# Designing a nanobody against a Methanofastidiosa nucleotidyltransferase domain protein

The surface this nanobody covers comprises one face of a helix near the target's N terminus, the loop after it, and the C-terminal tail. The target is a polymerase beta nucleotidyltransferase domain-containing protein from Candidatus Methanofastidiosa. All structures and binding effects described here are computed, not measured.

Target sequence: MSDPLIDKFQKEAVPIIIKEFKPNRLILFGSRIKGNVRADSDIDVILISPFFENIKSVNRMSIFLKKVPFKKHIDYLCYTNEEFNIIQEESGIIQSALKNSLDVEV

Starting nanobody: QVQLVESGGGLVQAEGSLRLSCLVSGDISDPYVLGWYRQAPGKQREFVARIYSDGDTRYADSVRGRFTISKDNSKKTLYLQMGSLQPEDTAVYYCYLYDGRTYWGQGTQVTVSS

Structure prediction before any mutation:
Amino acid sequence: MSDPLIDKFQKEAVPIIIKEFKPNRLILFGSRIKGNVRADSDIDVILISPFFENIKSVNRMSIFLKKVPFKKHIDYLCYTNEEFNIIQEESGIIQSALKNSLDVEV
Amino acid sequence: QVQLVESGGGLVQAEGSLRLSCLVSGDISDPYVLGWYRQAPGKQREFVARIYSDGDTRYADSVRGRFTISKDNSKKTLYLQMGSLQPEDTAVYYCYLYDGRTYWGQGTQVTVSS
């Protein structure tokens, strides 16, 4: 799949994400991955990293956005491994997202 | 054009050791991530180990303490030293790197006999 915004995200944002968060998993999902793409659609991201272990959930998005500048708006869900293990068993929304998702091997 | 070529695989007895190498060719000097995945027959490909450009390393729980990842930037080579090998380590081992996208090698077979 050749989506210019996903390519730009991988080239510009992912290197910073690797440097700042050293994630265990980086998962892209949502309409851009499913192929239901409008020109103005956002990128949806699940970020799984030990970086968040001592950071309250409510603070994680603002920390991420300060560290990872990207011109297009990105919806992030930030978890620790333990949190993600639980939520993928308990959340139908996360389960549905993972059906049509792209793991970025980092 | 980036290519990764694994070598060093083979047949080894349980409790044995093996060193895998991955030669990186092409126009890449210091990728953000270098690492290894493996895939056993009938299983999903799974993470083994990675090394970041700053030298920090990560390991899957199943290999921590037994495997050591390292790199030699002057030789453009990534290594995986595998010790205390068990039959469940039998898999095709893939080298990978991340530099704006993920690049994969063709894999090298490791077979651990009991």

Numbering is sequential along each chain, not by an antibody scheme. Mutations are always in the nanobody. Each trial is made from and compared with the working design, the best so far, which changes only where stated.

## Trial 1: Arg58Tyr/Tyr96Leu

Arg58 in CDR2 grazes target Lys22, and Tyr96 in CDR3 hydrogen-bonds to the backbone of target Val106. Which way, if any, does Arg58Tyr/Tyr96Leu move binding?

Prediction: Downward; binding deteriorates. Tyr58 hydrogen-bonds to target Asn24, and Leu96 packs against target Glu105 and Val106. Binder Tyr37 and Arg50 also gain hydrogen bonds to the target backbone. Losing the Tyr96 hydroxyl may outweigh these gains, but neither mutation is tested alone.

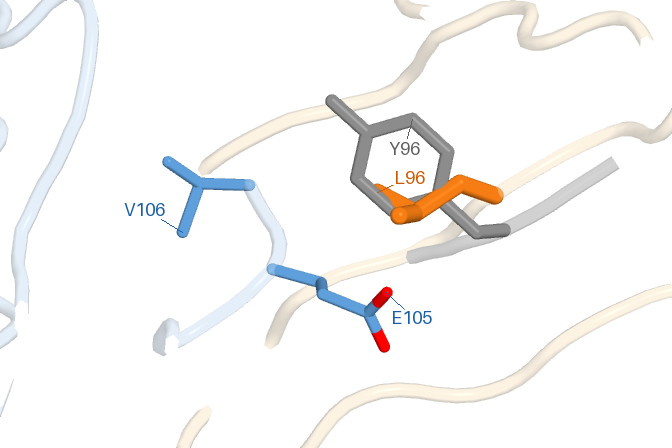
Tyr96Leu beside target Glu105 and Val106, with the old side chain gray, the new one orange and target residues blue. Dashes in these pictures mark polar contacts in a single prediction; the description keeps to bonds found in a majority of the models.

## Trial 2: Tyr52Ile/Asp56Tyr

In CDR2, Tyr52 rests on target Ile18 and Lys22, while Asp56 forms a salt bridge with that lysine. Is Tyr52Ile/Asp56Tyr an improvement?

Prediction: No, a large regression. The variant finds no reliable binding position. Lys22 probably needs the ring beside its hydrocarbon stem, the acid near its charged tip, or both.

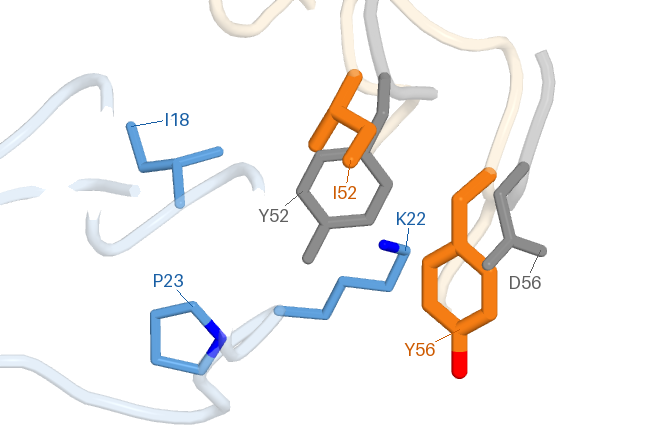
Tyr52Ile/Asp56Tyr with target Ile18, Lys22 and Pro23.

## Trial 3: Asp54Thr

Asp54 in CDR2 forms the other salt bridge with target Lys22. Is Asp54Thr better, worse or a tie?

Prediction: Much worse. No convincing complex forms. Threonine is polar but uncharged, which suggests that the negative charge matters here even with binder Asp56 still present.

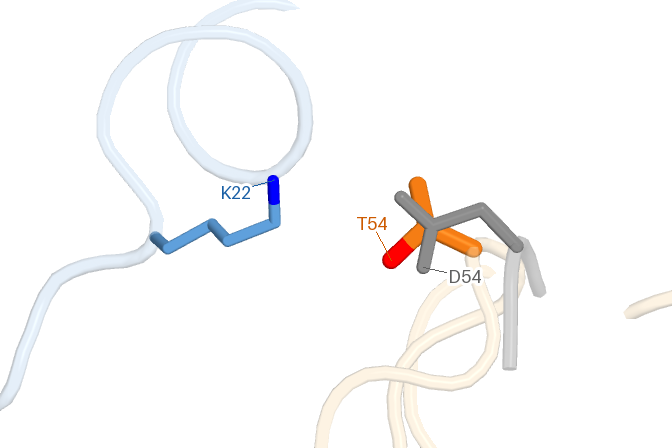
Asp54Thr with target Lys22.

## Trial 4: Val33Trp/Arg58Gln

Val33 in CDR1 packs against target Ile18 and Val106, and Arg58 lies at the edge of target Lys22. In which direction, if either, does Val33Trp/Arg58Gln take binding?

Prediction: Sharply downward. Trp33 contacts target Val14, Pro15, Ile18 and Val106, hydrogen-bonding to the last one's backbone, and Gln58 rests on Lys22. But the nanobody shifts, and binder Tyr37, Arg50 and Tyr52 lose their packing on target Glu105, Val106 and Lys22, respectively. The bulky indole may displace its neighbors, though Gln58 could contribute.

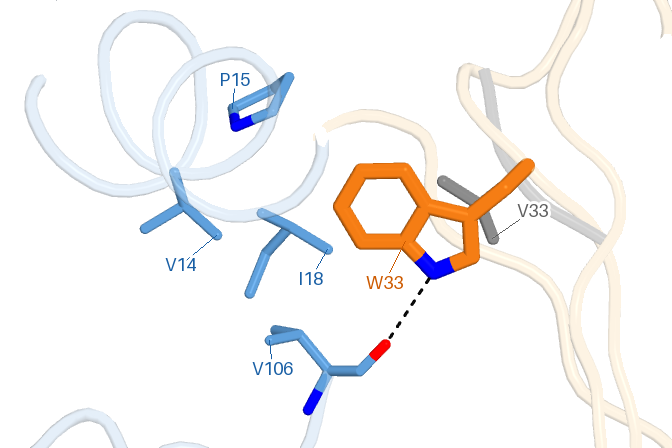
Val33Trp with target Val14, Pro15, Ile18 and Val106, the old binder overlaid on the new pose.

## Trial 5: Thr102Arg

Thr102 in CDR3 hydrogen-bonds to the backbone of target Glu105. Does Thr102Arg improve binding?

Prediction: No, it is a regression. Arg102 keeps the bond and packs on Glu105, but forms no salt bridge. Binder Tyr98 gains contact with target Pro15, while binder Val33 loses target Ile18 and Val106, and Tyr37 loses Glu105. Accommodating the long side chain seems to loosen the packing elsewhere.

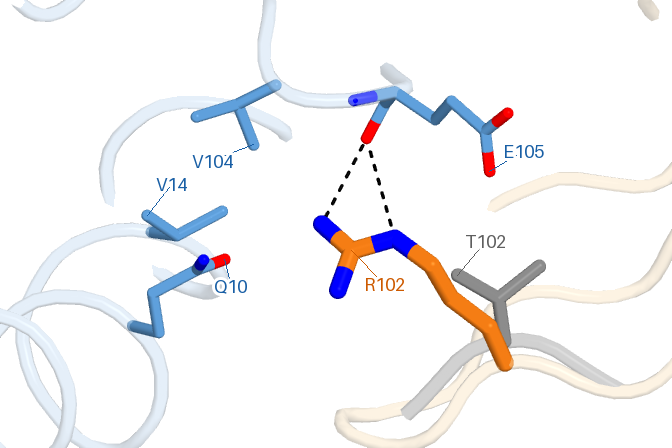
Thr102Arg with target Gln10, Val14, Val104 and Glu105, the old binder overlaid on the new pose.

## Trial 6: Gly100Thr

Gly100 in CDR3 only brushes target Gln10 and Lys11. Which label fits Gly100Thr: better, worse or tie?

Prediction: Better. Thr100 packs against Lys11. A short side chain probably fills space that glycine leaves empty, and may also steady the loop. Gly100Thr enters the working design.

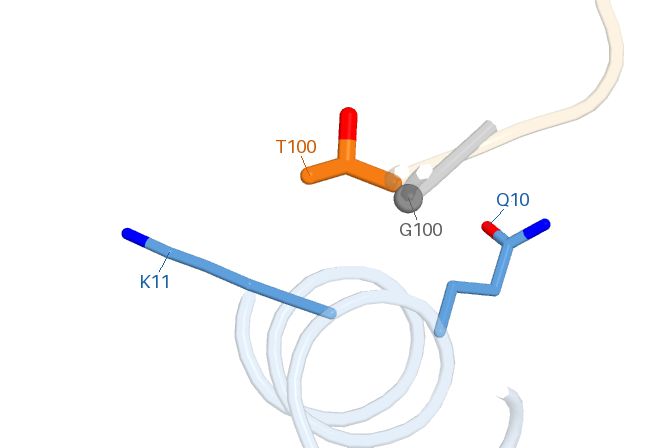
Gly100Thr with target Gln10 and Lys11.

## Trial 7: Tyr96Arg

Tyr96 packs against target Val106 and hydrogen-bonds to its backbone. Does Tyr96Arg move binding up, down or neither?

Prediction: Steeply down. The variant has no dependable placement on the target. Although the target's tail is acidic, a flexible, charged side chain apparently cannot replace a rigid ring with a well-placed hydroxyl. The leucine in trial 1 lacks those features too.

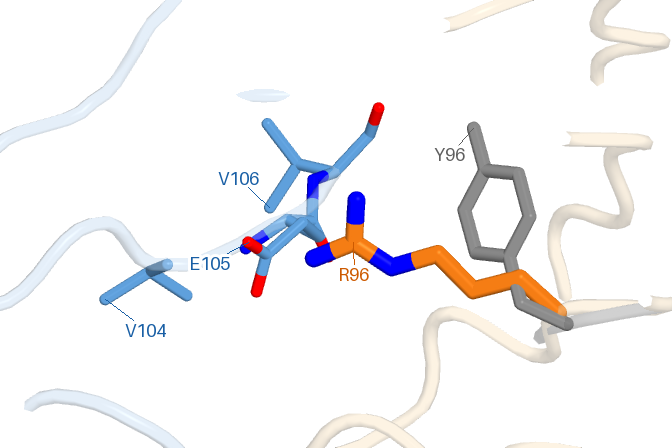
Tyr96Arg with target Val104, Glu105 and Val106, the variant overlaid on the earlier design's pose.

## Trial 8: Tyr98Phe

Tyr98 in CDR3 packs against target Val14, Ile18 and Val106 and hydrogen-bonds to the backbone of Gln10. Does Tyr98Phe represent an improvement?

Prediction: No; binding is about the same. Phe98 loses the hydrogen bond but contacts target Gln10, Val14, Pro15, Ile18, Val104 and Val106. The ring's nonpolar packing appears to matter more than the hydroxyl. The working design keeps tyrosine.

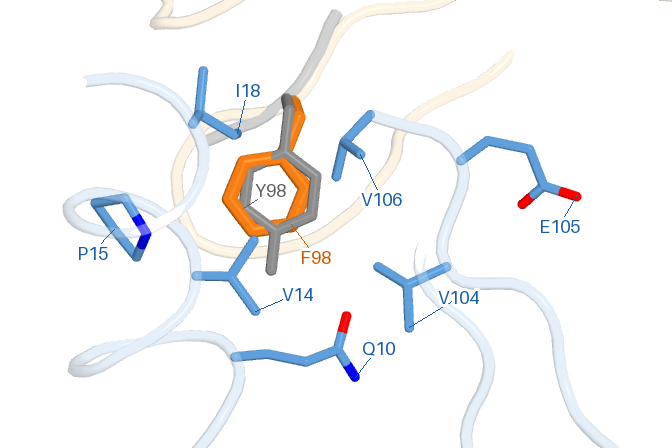
Tyr98Phe with target Gln10, Val14, Pro15, Ile18, Val104 and Val106.

## Trial 9: Asp54Pro/Tyr98Asp

Asp54 pairs with target Lys22, and Tyr98 covers target Val14, Ile18 and Val106 while bonding to Gln10. Is Asp54Pro/Tyr98Asp better, worse or tied?

Prediction: Far worse. No credible bound arrangement emerges. Proline removes a salt bridge and constrains CDR2, while aspartate brings charge to a hydrophobic patch. Either could be enough to explain the loss.

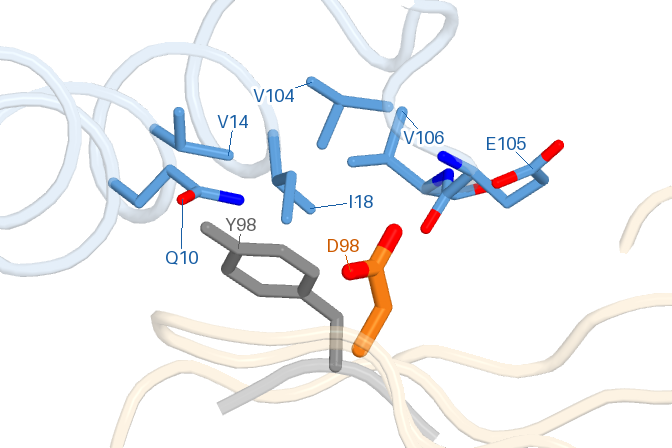
Tyr98Asp with target Gln10, Val14, Ile18 and Val106, the variant overlaid on the earlier design's pose.

## Trial 10: Arg101His

Arg101 in CDR3 makes only glancing contact with target Gln10. Which way, if at all, does binding change with Arg101His?

Prediction: Downward. His101 has no consistent contact with the target, while binder Asp56 gains packing on target Lys22. These small changes do not explain the decline.

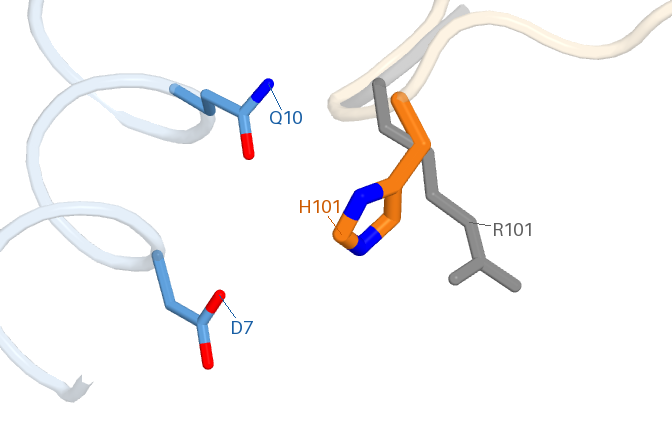
Arg101His with target Asp7 and Gln10.

## Trial 11: Val33Met

Val33 sits against the hydrophobic pair of target Ile18 and Val106. Is Val33Met an improvement?

Prediction: No, a severe regression. The nanobody no longer settles into a clear position. Methionine is also hydrophobic, so its length or shape is the likely problem. Together with the tryptophan in trial 4, this suggests a space suited to a compact side chain.

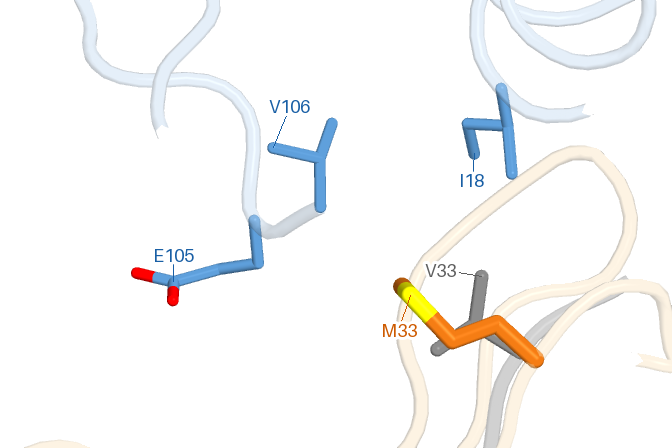
Val33Met with target Ile18, Glu105 and Val106.

## Trial 12: Tyr98Asn

Tyr98 spans target Val14, Ile18 and Val106, with its hydroxyl at the Gln10 backbone. How should Tyr98Asn be tagged: better, worse or tie?

Prediction: Worse, by a wide margin. Asn98 reaches only Ile18. Binder Tyr32 loses target Ile18, Val33 loses Val106, and Arg45 loses a salt bridge with Glu105. Unlike phenylalanine, a small polar amide probably cannot fill the hydrophobic gap between helix and tail.

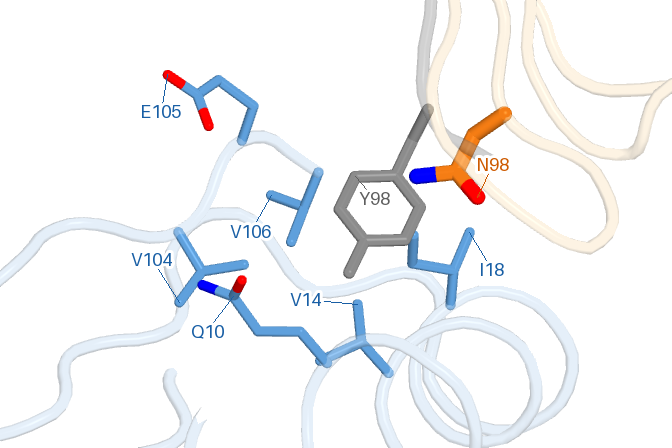
Tyr98Asn with target Gln10, Val14, Ile18 and Val106.

## Trial 13: Asp99Tyr/Thr100Asp

In CDR3, Asp99 skims target Pro15 and Thr100 packs against target Lys11. In which direction, if any, does Asp99Tyr/Thr100Asp shift binding?

Prediction: Upward; binding improves. Tyr99 still only skims Pro15, and Asp100 packs on Lys11, so the contacts offer little explanation. Moving the negative charge toward the lysine may help, although no salt bridge appears and neither mutation is isolated. Both join the working design.

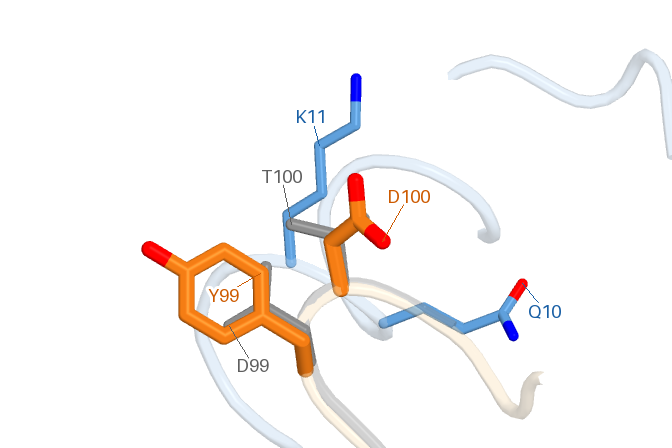
Asp99Tyr/Thr100Asp with target Gln10 and Lys11.

## Trial 14: Tyr52Val/Tyr98Trp

Tyr52 lies against target Ile18 and Lys22. Tyr98 bonds to target Gln10 and now covers Val14, Ile18, Val104 and Val106. Does Tyr52Val/Tyr98Trp improve binding?

Prediction: No, it is a major regression. The binding position becomes uncertain. Valine may leave a gap beside Lys22, as isoleucine might in trial 2, and tryptophan may crowd the hydrophobic patch. Their effects cannot be separated.

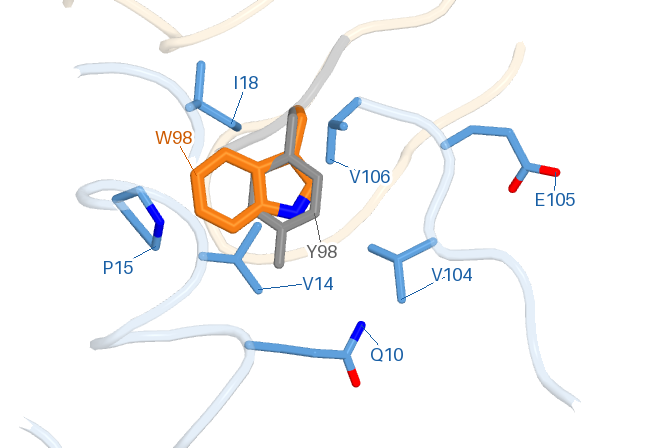
Tyr98Trp with target Val14, Ile18, Val104 and Val106, the variant overlaid on the earlier design's pose.

## Trial 15: Tyr32Ala

Tyr32 in CDR1 rests on target Pro15 and Ile18. Is Tyr32Ala better, worse or a tie?

Prediction: Roughly a tie. Ala32 touches both residues and also target Lys19. Binder Asp30 gains a salt bridge with Lys19 and Tyr37 a hydrogen bond to target Glu105, while Tyr98 loses target Val106. The ring at 32 seems dispensable, perhaps because new contacts compensate. The working design is unchanged.

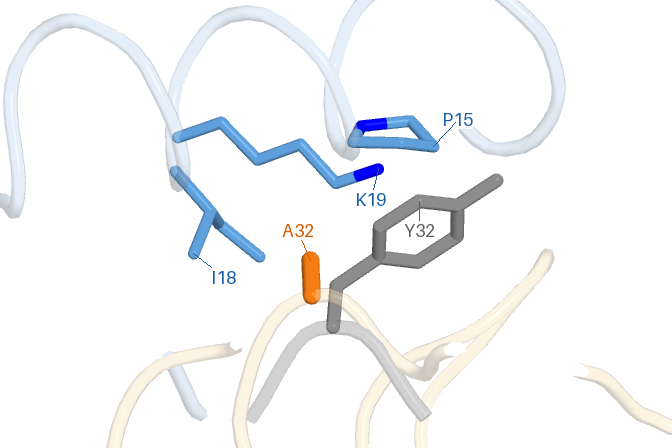
Tyr32Ala with target Pro15, Ile18 and Lys19.

## Trial 16: Tyr32His

Tyr32 still lies against target Pro15 and Ile18 on the helix. Does Tyr32His push binding up, down or neither?

Prediction: Neither, to any clear degree. His32 keeps both contacts. As with alanine, this suggests that the site depends little on side-chain size. Tyrosine stays.

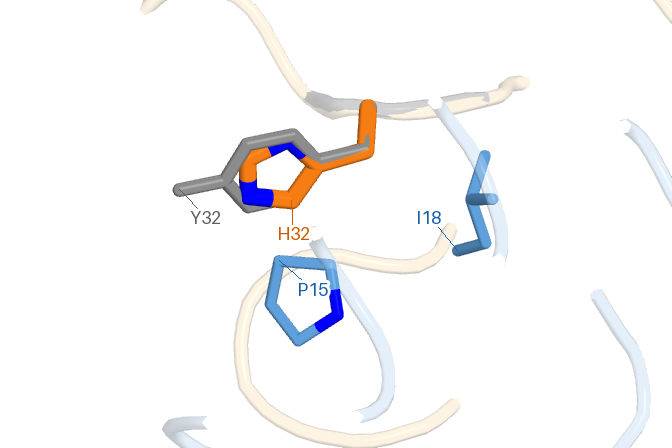
Tyr32His with target Pro15 and Ile18.

## Trial 17: Tyr32Leu/Tyr98His

Tyr32 contacts target Pro15 and Ile18, while Tyr98 bonds to target Gln10 and packs on Val14, Ile18, Val104 and Val106. Is Tyr32Leu/Tyr98His an improvement?

Prediction: No, a large regression. Leu32 retains only Pro15, His98 retains only Ile18, and binder Val33 loses target Val106. Since position 32 tolerates other changes and His98 sheds the same contacts as Asn98 does, the smaller, polar ring is the likelier cause, though it is not tested alone.

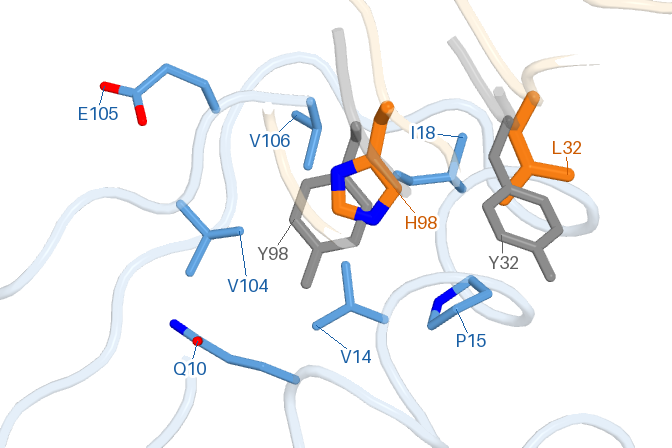
Tyr32Leu/Tyr98His with target Gln10, Val14, Pro15, Ile18, Val104 and Val106.

## The resulting design

The best design overall comes from trial 13 and differs from the start by Asp99Tyr/Gly100Asp. It is predicted to bind better than the starting nanobody, and its interface is modelled with confidence.

Final nanobody: QVQLVESGGGLVQAEGSLRLSCLVSGDISDPYVLGWYRQAPGKQREFVARIYSDGDTRYADSVRGRFTISKDNSKKTLYLQMGSLQPEDTAVYYCYLYYDRTYWGQGTQVTVSS

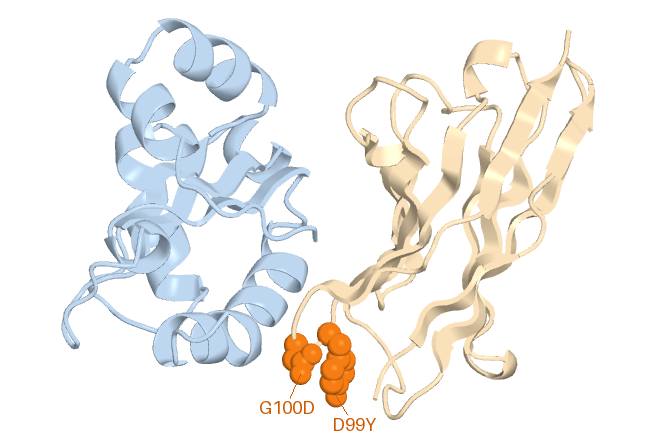
The whole final complex, with the target pale blue, the nanobody pale orange and side chains that differ from the start as orange spheres.

## What this target wants from a binder

The predictions favor a close fit on the hydrophobic patch of target Val14, Ile18, Val104 and Val106. Binder position 98 does best with tyrosine or phenylalanine, and position 33 with compact valine. Small or polar replacements at 98 and longer or bulkier ones at 33 look best avoided.

Around target Lys22, the models favor Asp54, alongside Asp56 and the Tyr52 ring. The evidence is firmest for Asp54, because the other two change only in paired mutations.

At the target's tail, the favored arrangement has binder Tyr96 and Arg50 hydrogen-bonding to the Val106 backbone and Thr102 to the Glu105 backbone, with framework Tyr37 and Trp104 packing on Glu105. Arginine at 96 or 102 is predicted to weaken binding despite the nearby acid, as is replacing Arg101 with histidine.

The edges offer more freedom. Binder position 32 accepts alanine or histidine without a predicted gain. Both computed improvements involve position 100 beside target Lys11, where a short side chain is favored: threonine over glycine, and aspartate paired with Tyr99 best of all. Throughout, the predictions favor preserving the central fit over adding contacts that disturb it.